# Nanobody variants against a bacterial DUF4911 domain-containing protein

The target is a bacterial DUF4911 domain-containing protein: MQITYLRIARAKIAWFKFILEGYDGLCILSTVDRDKGLVSVTYHPSSTAELFALLAALSPDLSPYWAPGAGTDV

The starting nanobody, numbered sequentially along its chain, is: QVQLQESGGGSVQAGGSLRLSCVASGSISSDRFDDWYRQAPGKQRELVAGINAIGRTMYGDFVKGRFTISRDNAKNTVYLQMDSLKPEDTAVYYCAALILYSSRGAVRYWGHGTQVTVSS

The two are predicted to dock like this:
Amino acid sequence: MQITYLRIARAKIAWFKFILEGYDGLCILSTVDRDKGLVSVTYHPSSTAELFALLAALSPDLSPYWAPGAGTDV
Amino acid sequence: QVQLQESGGGSVQAGGSLRLSCVASGSISSDRFDDWYRQAPGKQRELVAGINAIGRTMYGDFVKGRFTISRDNAKNTVYLQMDSLKPEDTAVYYCAALILYSSRGAVRYWGHGTQVTVSS
């Protein structure tokens, strides 16, 4: 299993969880720090391409900030 | 290619109801997330409702039980039932879809919008 961290708008955490839980077996989303908008996404390596394609498609909706695949600044 | 077309908008008095439809054309998988947004002049676009791939629903805080999203996968149509309408609900309403393809990854589609006007 691999893990990546994202910082997204706090108001978008529930919406983001809601989207991801609809894609069965893709990943597990956990809220790390609600006040800071920090979430973790845990996924199997075989889901890497699919997950990051989904994150890229969602990036305009998750603004102002998120850090797909690169982000461990938190 | 997928195209989304909204219908069912129009003018209604406060307290009235409208039902919006969003018909999708083209190749659609069941791995889809559908949502409705609205945008009033001078305001940011905001989430109204969403329905995820397993059929769970979510609503914006301002909805407060007045709107209901539903989906008919056989007709490739997503609905937004809007009851107890208020003048503040006046906006252009857009449907959107997020579709996960095995060959193309994920693609976000947007409709053209339909005007909803609620008179006091």
């Amino acid at each position: 299993m691999q893990i990546t961290y994202l910082r997204i708008a706090r108001a978008k955490i529930a919406w983001f969880k809601f989207i991801l839980e609809g894609y069965d077996g893709l990943c597990i989303l956990s809220t790390v720090d609600r006040d800071k908008g920090l979430v973790s996404v845990t996924y199997h390596p075989s889901s890497t391409a699919e997950l990051f394609a989904l994150l890229a498609a969602l990036s305009p909706d998750l603004s102002p900030y998120w850090a797909p695949g690169a982000g461990t600044d938190v | 290619q997928v195209q989304l077309q909204e219908s069912g908008g129009g003018s209604v008095q406060a307290g009235g109801s409208l039902r919006l439809s969003c018909v999708a054309s083209g190749s659609i998988s069941s791995d889809r997330f559908d949502d409705w947004y609205r945008q009033a002049p001078g305001k940011q676009r905001e989430l109204v409702a969403g329905i995820n791939a397993i059929g769970r629903t979510m609503y914006g805080d301002f909805v407060k039980g007045r709107f209901t999203i539903s989906r008919d996968n056989a007709k490739n149509t997503v609905y937004l039932q809007m009851d107890s309408l208020k003048p503040e609900d006046t906006a252009v309403y857009y449907c959107a879809a997020l579709i996960l393809y095995s060959s193309r990854g994920a693609v976000r589609y947007w409709g053209h919008g339909t005007q909803v006007t609620v008179s006091s």

All structures and outcomes here are computed predictions about the interface, not measurements.

## Mutant 1: F to Y at position 33, I to K at position 54

Binder F33, in CDR1, rests against target W15, F18 and I19, while I54, in CDR2, meets target G22. All told, this mutant is predicted to bind far more strongly than the start, and becomes the running best.

Y33 keeps the ring contacts and adds a hydrogen bond to target W15. K54 hydrogen-bonds to the backbone of target E21 and forms a salt bridge with D24. Both plausibly help by adding polar partners without sacrificing packing.

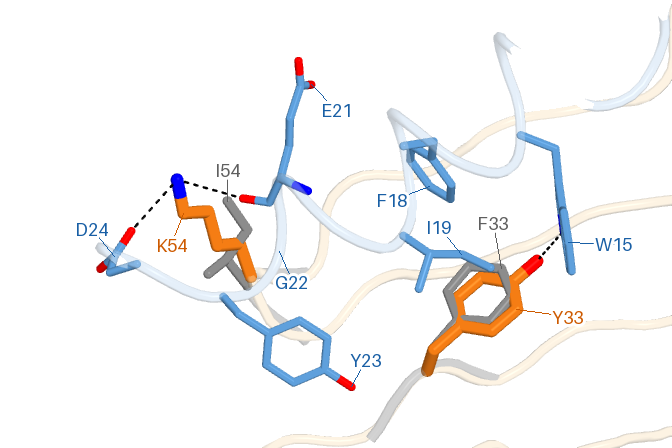
F to Y at position 33 and I to K at position 54 (old side chains gray, new orange), beside target W15, E21 and D24 (blue). Here and below, any dashes link polar atoms that lie close in one sampled model; the description keeps to bonds found in a majority of the models.

## Mutant 2: L to Y at position 98, R to I at position 108

In CDR3, L98 lies against target L54 and L58, and R108 pairs with target D61. The edited binder should bind far less avidly than the running best.

No reliable pose emerges. Isoleucine cannot form the salt bridge, and tyrosine may fit poorly against the leucines.

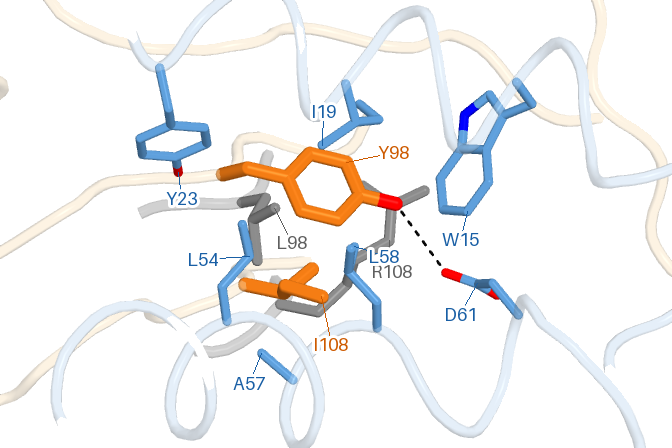
L to Y at position 98 and R to I at position 108, with target L54, L58 and D61.

## Mutant 3: D to M at position 31, A to Q at position 53

Binder D31, in CDR1, grazes target Y23, and binder A53, in CDR2, sits against target G22 and Y23. In this binder, the edits reduce predicted binding.

M31 gains contact with target Y23, but Q53 scarcely reaches the surface and K54 loses its salt bridge. Glutamine may be too large for the alanine's place.

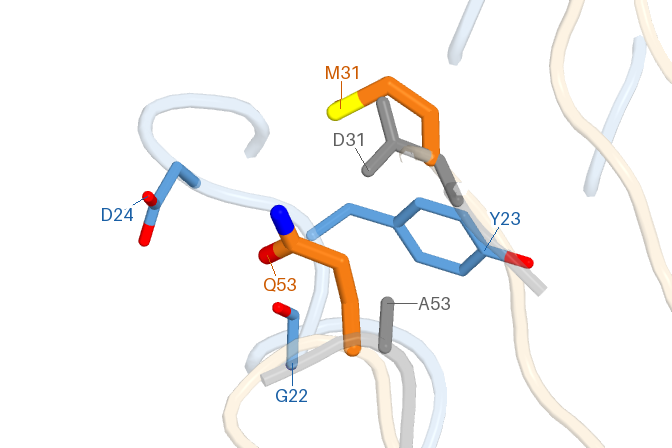
D to M at position 31 and A to Q at position 53, near target G22, Y23 and D24.

## Mutant 4: D to V at position 35, M to D at position 58

D35, in CDR1, brushes target W15, while M58, in CDR2, covers target A14, W15 and F18. With these edits, the binder is expected to end up binding far worse.

The pose is too uncertain to interpret, but placing a charge against a hydrophobic patch is probably costly.

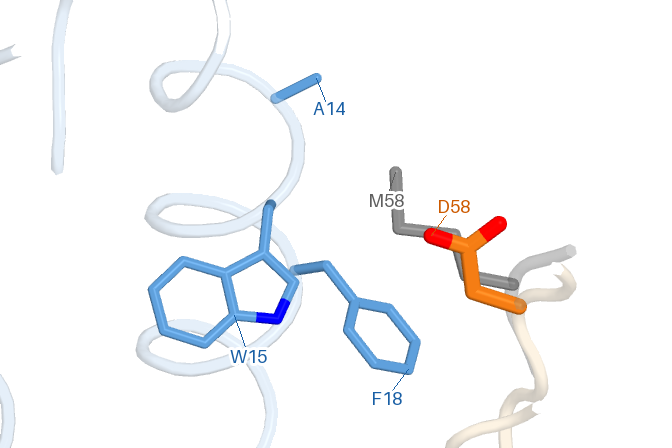
M to D at position 58, with target A14, W15 and F18.

## Mutant 5: R to L at position 32, N to K at position 52

R32, in CDR1, skims target Y23. N52, in CDR2, contacts target F18 and G22 and hydrogen-bonds to the F18 backbone. The modelled effect is a looser hold on the target.

L32 meets target Y23, and K52 keeps the hydrogen bond while pairing with target E21. However, binder A53 and K54 both lose contact with G22, suggesting that the longer side chain displaces its neighbours.

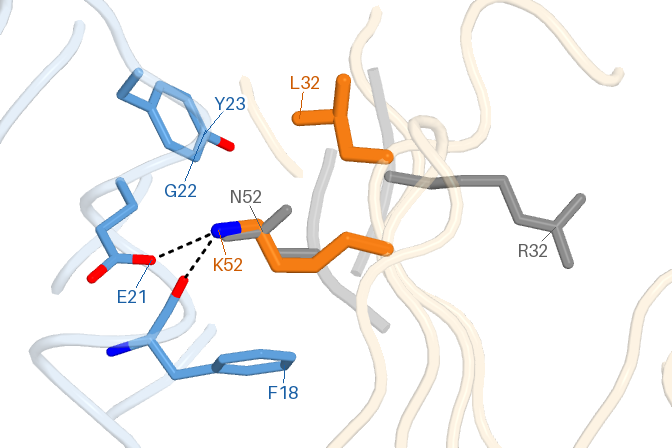
R to L at position 32 and N to K at position 52, beside target F18, E21 and Y23.

## Mutant 6: D to L at position 31, T to I at position 57

Binder D31 only grazes target Y23, as T57, in CDR2, does target F18. This pair is predicted to outperform the running best, and is carried forward.

L31 and I57 remain just as peripheral, so the contacts do not explain the gain.

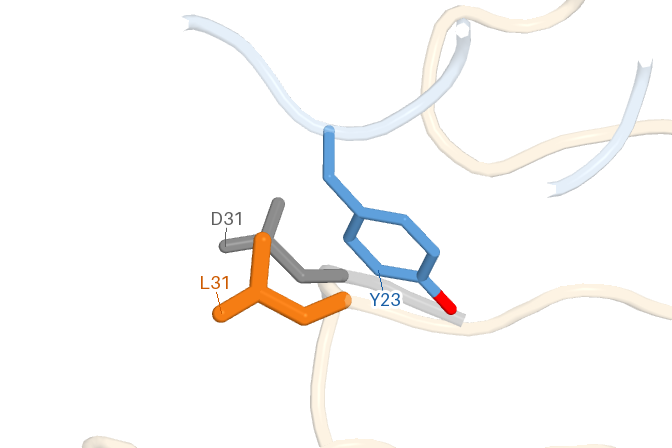
D to L at position 31, near target Y23.

## Mutant 7: N to F at position 52, M to D at position 58

Binder N52 bonds to the backbone of target F18, and M58 spans target A14, W15 and F18. Overall, this mutant is computed to bind far more weakly.

F52 touches more residues but forfeits the hydrogen bond, and D58 retains only F18. Binder A53 also loses its packing. A new salt bridge from R56 to target E21 apparently cannot compensate.

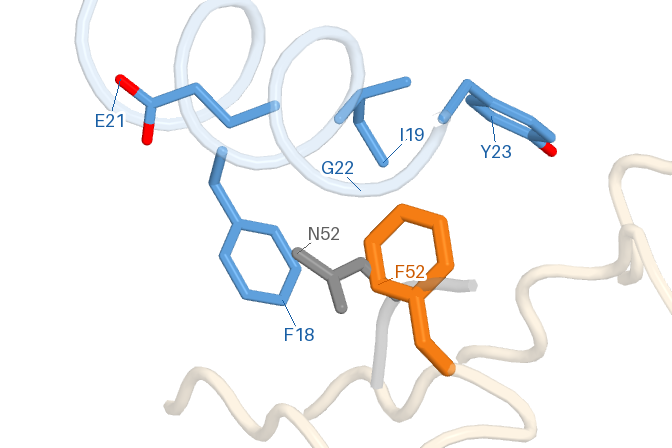
N to F at position 52, among target F18, I19, G22 and Y23.

## Mutant 8: L to W at position 31, Y to Q at position 33

Binder L31 brushes target Y23, while Y33 contacts target W15, F18 and I19. The resulting binder should bind much less avidly than the running best.

W31 settles against Y23, but Q33 loses both the packing and the hydrogen bond with W15. Removing the tyrosine is the likelier cause.

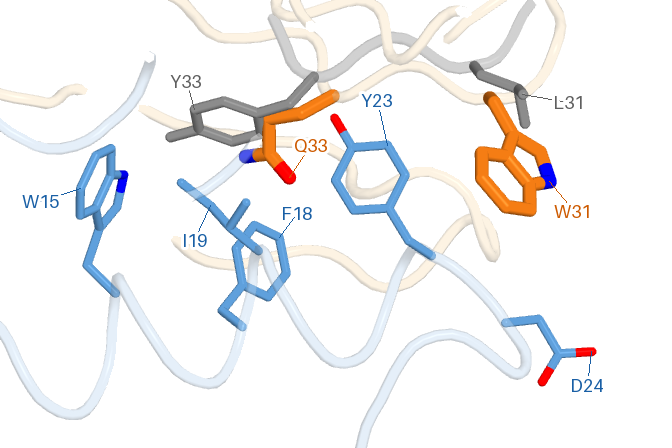
L to W at position 31 and Y to Q at position 33, with target W15, F18 and Y23.

## Mutant 9: M to I at position 58, A to F at position 106

Binder M58 covers target A14, W15 and F18, and A106, in CDR3, faces target A53 and L54. Here the edits sharply reduce predicted binding.

I58 reaches only F18. F106 contacts target Y23, L26, E50 and L54, while binder L100 loses Y23 and L54. The ring may crowd out L100, and branched isoleucine seems to lack methionine's reach.

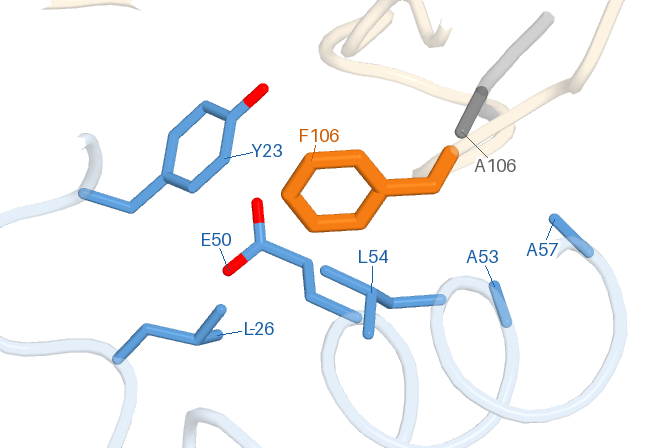
A to F at position 106, among target Y23, L26, E50 and L54.

## Mutant 10: L to F at position 31, Y to L at position 33

Binder L31 lies at the edge of target Y23, and Y33 hydrogen-bonds to target W15. With this pair, the modelled binder ends up binding worse.

F31 stays peripheral, and L33 keeps target F18 and I19 but loses W15. Although binder Y37 now bonds to W15, a merely hydrophobic residue at position 33 appears insufficient.

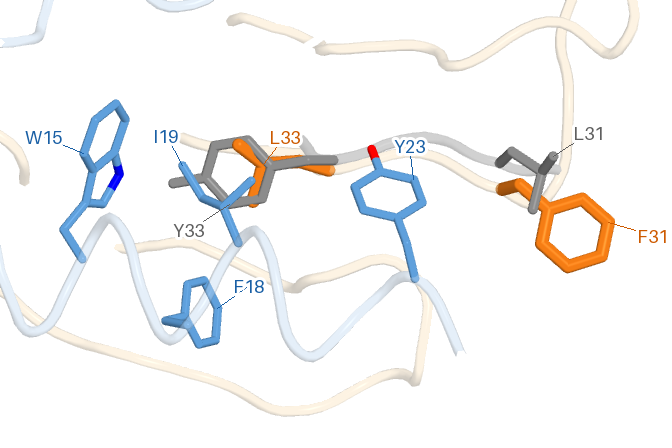
L to F at position 31 and Y to L at position 33, beside target W15, I19 and Y23.

## Mutant 11: K to N at position 54, R to F at position 104

Binder K54 engages target E21, G22 and D24, while R104, in CDR3, leans on target A49. The predicted hold is neither appreciably tighter nor looser, and the running best stands.

N54 loses the D24 salt bridge but keeps the E21 backbone bond and adds a backbone-to-backbone bond with G22. F104 meets target A49 and E50. The salt bridge may therefore be dispensable, or offset by these gains.

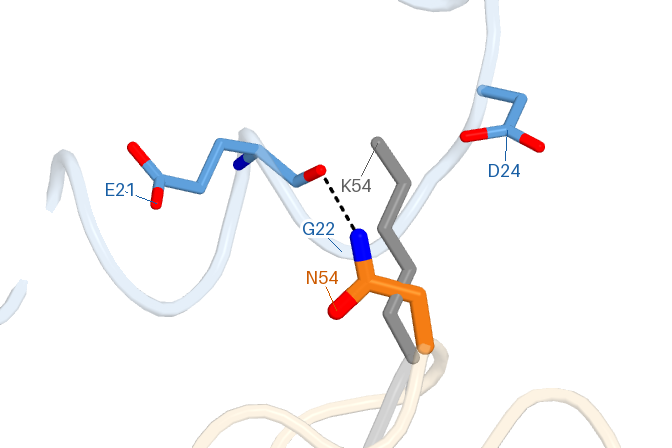
K to N at position 54, with target E21, G22 and D24.

## Mutant 12: L to I at position 100, S to H at position 103

In CDR3, L100 touches target Y23 and L54, whereas S103 has no stable partner. This pair is expected to underperform the running best.

I100 keeps both contacts and H103 finds none. Binder R104 loses target A49 while L31 gains Y23, which leaves no clear explanation.

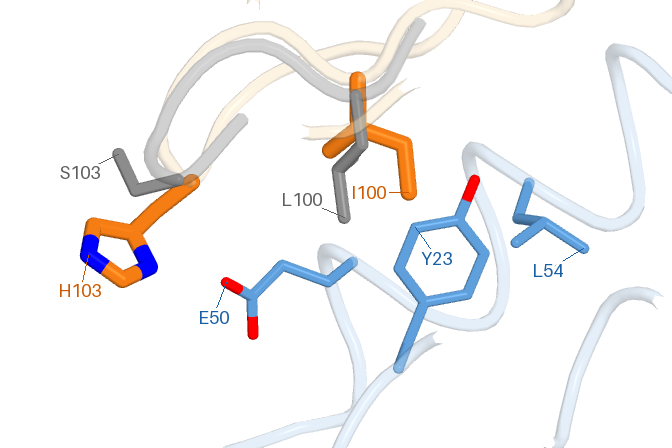
L to I at position 100 and S to H at position 103, with target Y23, E50 and L54.

## Mutant 13: G to S at position 105, V to G at position 107

G105 and V107, in CDR3, lightly touch target A53 and A57, respectively. Altogether, this mutant is predicted to bind more strongly, and becomes the running best.

The new residues remain marginal, but binder R108 gains contact with target A57, and R56 with target F18. The benefit may be indirect, arising from how the loop settles.

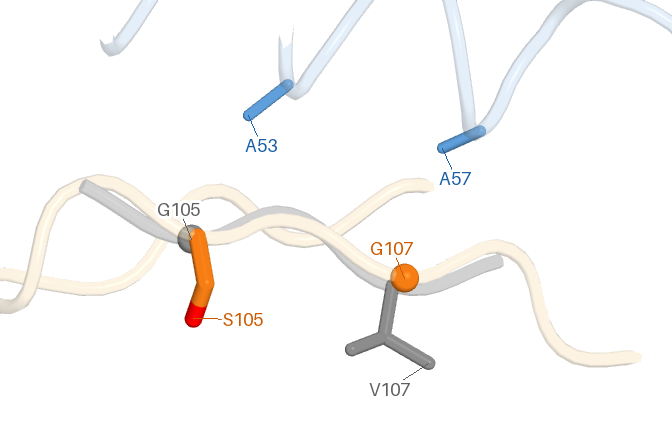
G to S at position 105 and V to G at position 107, near target A53 and A57.

## Mutant 14: Y to Q at position 33, L to Q at position 100

Binder Y33 engages target W15, F18 and I19, and L100 now contacts target Y23, E50 and L54. With two glutamines, the binder should bind less avidly than the running best.

Q33 loses W15, Q100 loses E50, and binder R104 leaves target A49 and E50. New hydrogen bonds from binder Y37 and S103 seem not to replace that packing.

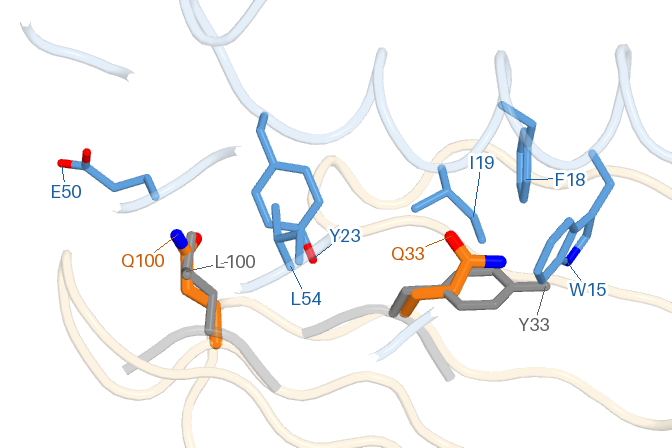
Y to Q at position 33 and L to Q at position 100, with target W15, Y23 and L54.

## Mutant 15: D to I at position 35, S to Y at position 105

Binder D35 and S105 make only glancing contact with target W15 and A53, respectively. These edits greatly reduce computed binding.

I35 has no stable target contact and Y105 stays marginal, yet binder Y33 loses its grip on W15. That indirect loss may outweigh the new salt bridges to target E21 and E50.

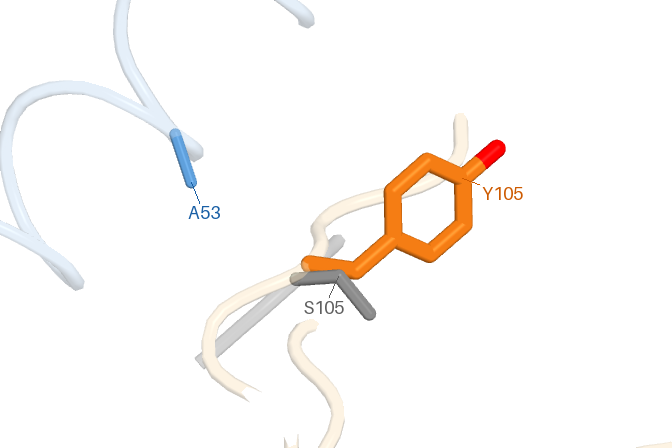
S to Y at position 105, near target A53.

## Mutant 16: L to R at position 31, N to Y at position 52

Binder L31 skims target Y23, while N52 bonds to the backbone of target F18. After these edits, the binder is expected to end up binding far worse.

R31 meets Y23 and pairs with target E50, but Y52 loses F18, and binder A53 leaves target G22 and Y23. As with lysine and phenylalanine, bulk at position 52 seems to unseat CDR2.

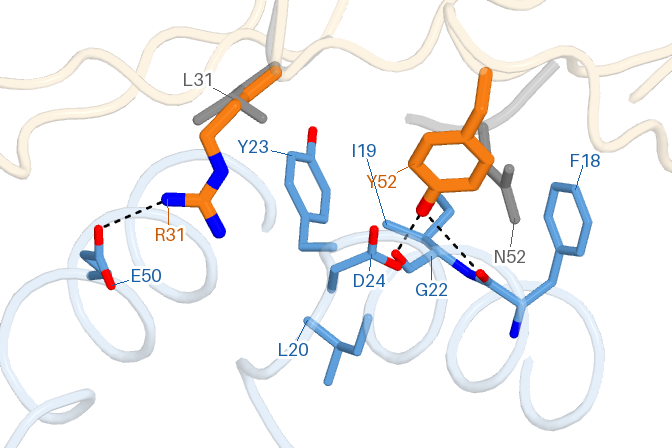
L to R at position 31 and N to Y at position 52, with target F18, Y23 and E50.

## Mutant 17: G to W at position 50, L to Y at position 100

G50, in CDR2, hardly reaches target F18, and binder L100 rests on target Y23, E50 and L54. The modelled effect is a much looser hold.

W50 meets F18, Y100 keeps the leucine's partners, and binder R108 loses target A57. These contacts do not explain so large a drop, though the bigger rings may strain the fit.

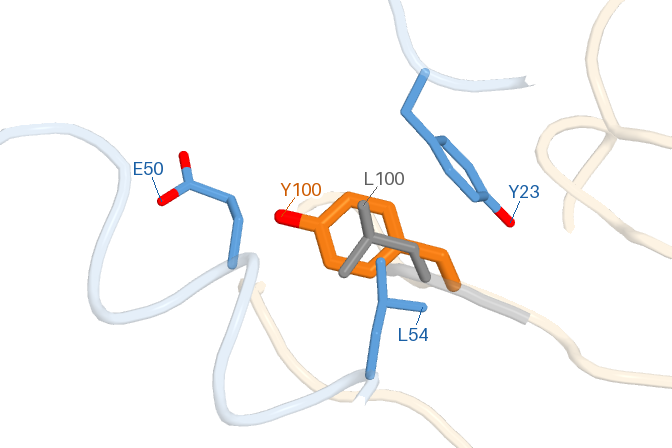
L to Y at position 100, beside target Y23, E50 and L54.

## Mutant 18: S to G at position 105, G to L at position 107

Binder S105 and G107 just brush target A53 and A57, respectively. This pair is predicted to underperform the running best.

G105 and L107 make equally faint contact, while binder R104 loses target E50. Consistent with mutant 13, the loop may prefer serine at 105, glycine at 107, or both.

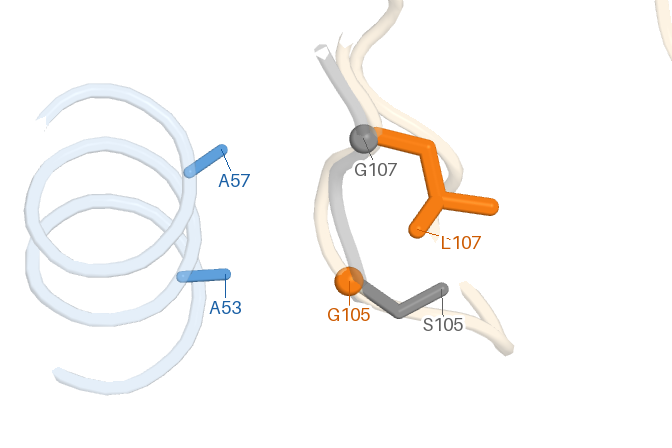
S to G at position 105 and G to L at position 107, near target A53 and A57.

## What the target wants from a binder

The overall best is mutant 13, predicted to bind far more strongly than the start, with a confidently modelled interface. It carries L31, Y33, K54, I57, S105 and G107: QVQLQESGGGSVQAGGSLRLSCVASGSISSLRYDDWYRQAPGKQRELVAGINAKGRIMYGDFVKGRFTISRDNAKNTVYLQMDSLKPEDTAVYYCAALILYSSRSAGRYWGHGTQVTVSS

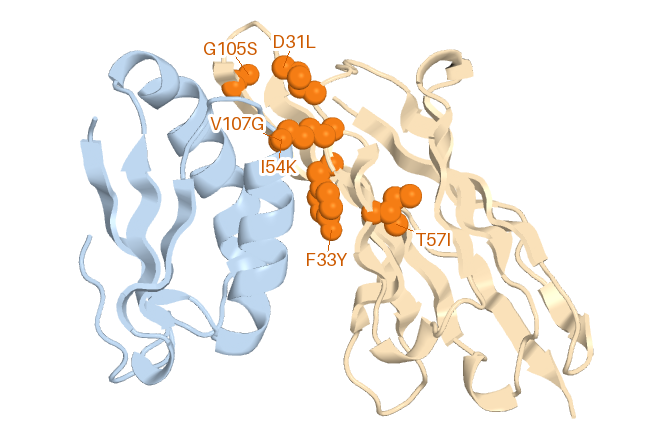
The final complex, with the target pale blue, the binder pale orange and side chains differing from the start as orange spheres.

Because the edits come in pairs, preferences at single positions are inferences. Against target A14, W15, F18 and I19, the predictions favor a hydrogen-bonding aromatic, tyrosine, at binder position 33 and a long, flexible methionine at 58. Where that helix runs into the loop bearing target Y23 and D24, they favor compact asparagine at binder position 52, small alanine at 53, and a hydrogen-bond donor such as lysine or asparagine at 54.

Along the target helix from A49 to D61, the favored CDR3 has leucines at 98 and 100, alanine at 106, and arginine at 108 to pair with D61. Binder S105 and G107 are favored together despite making little contact.

The predictions disfavor losing contact with target W15, adding bulk at binder positions 52, 53 or 106, and placing a charge at 58. Tryptophan at 50 and hydrophobic residues at 35 appear only in mutants predicted to bind far worse. Extra contacts or salt bridges do not appear to pay when they displace existing packing.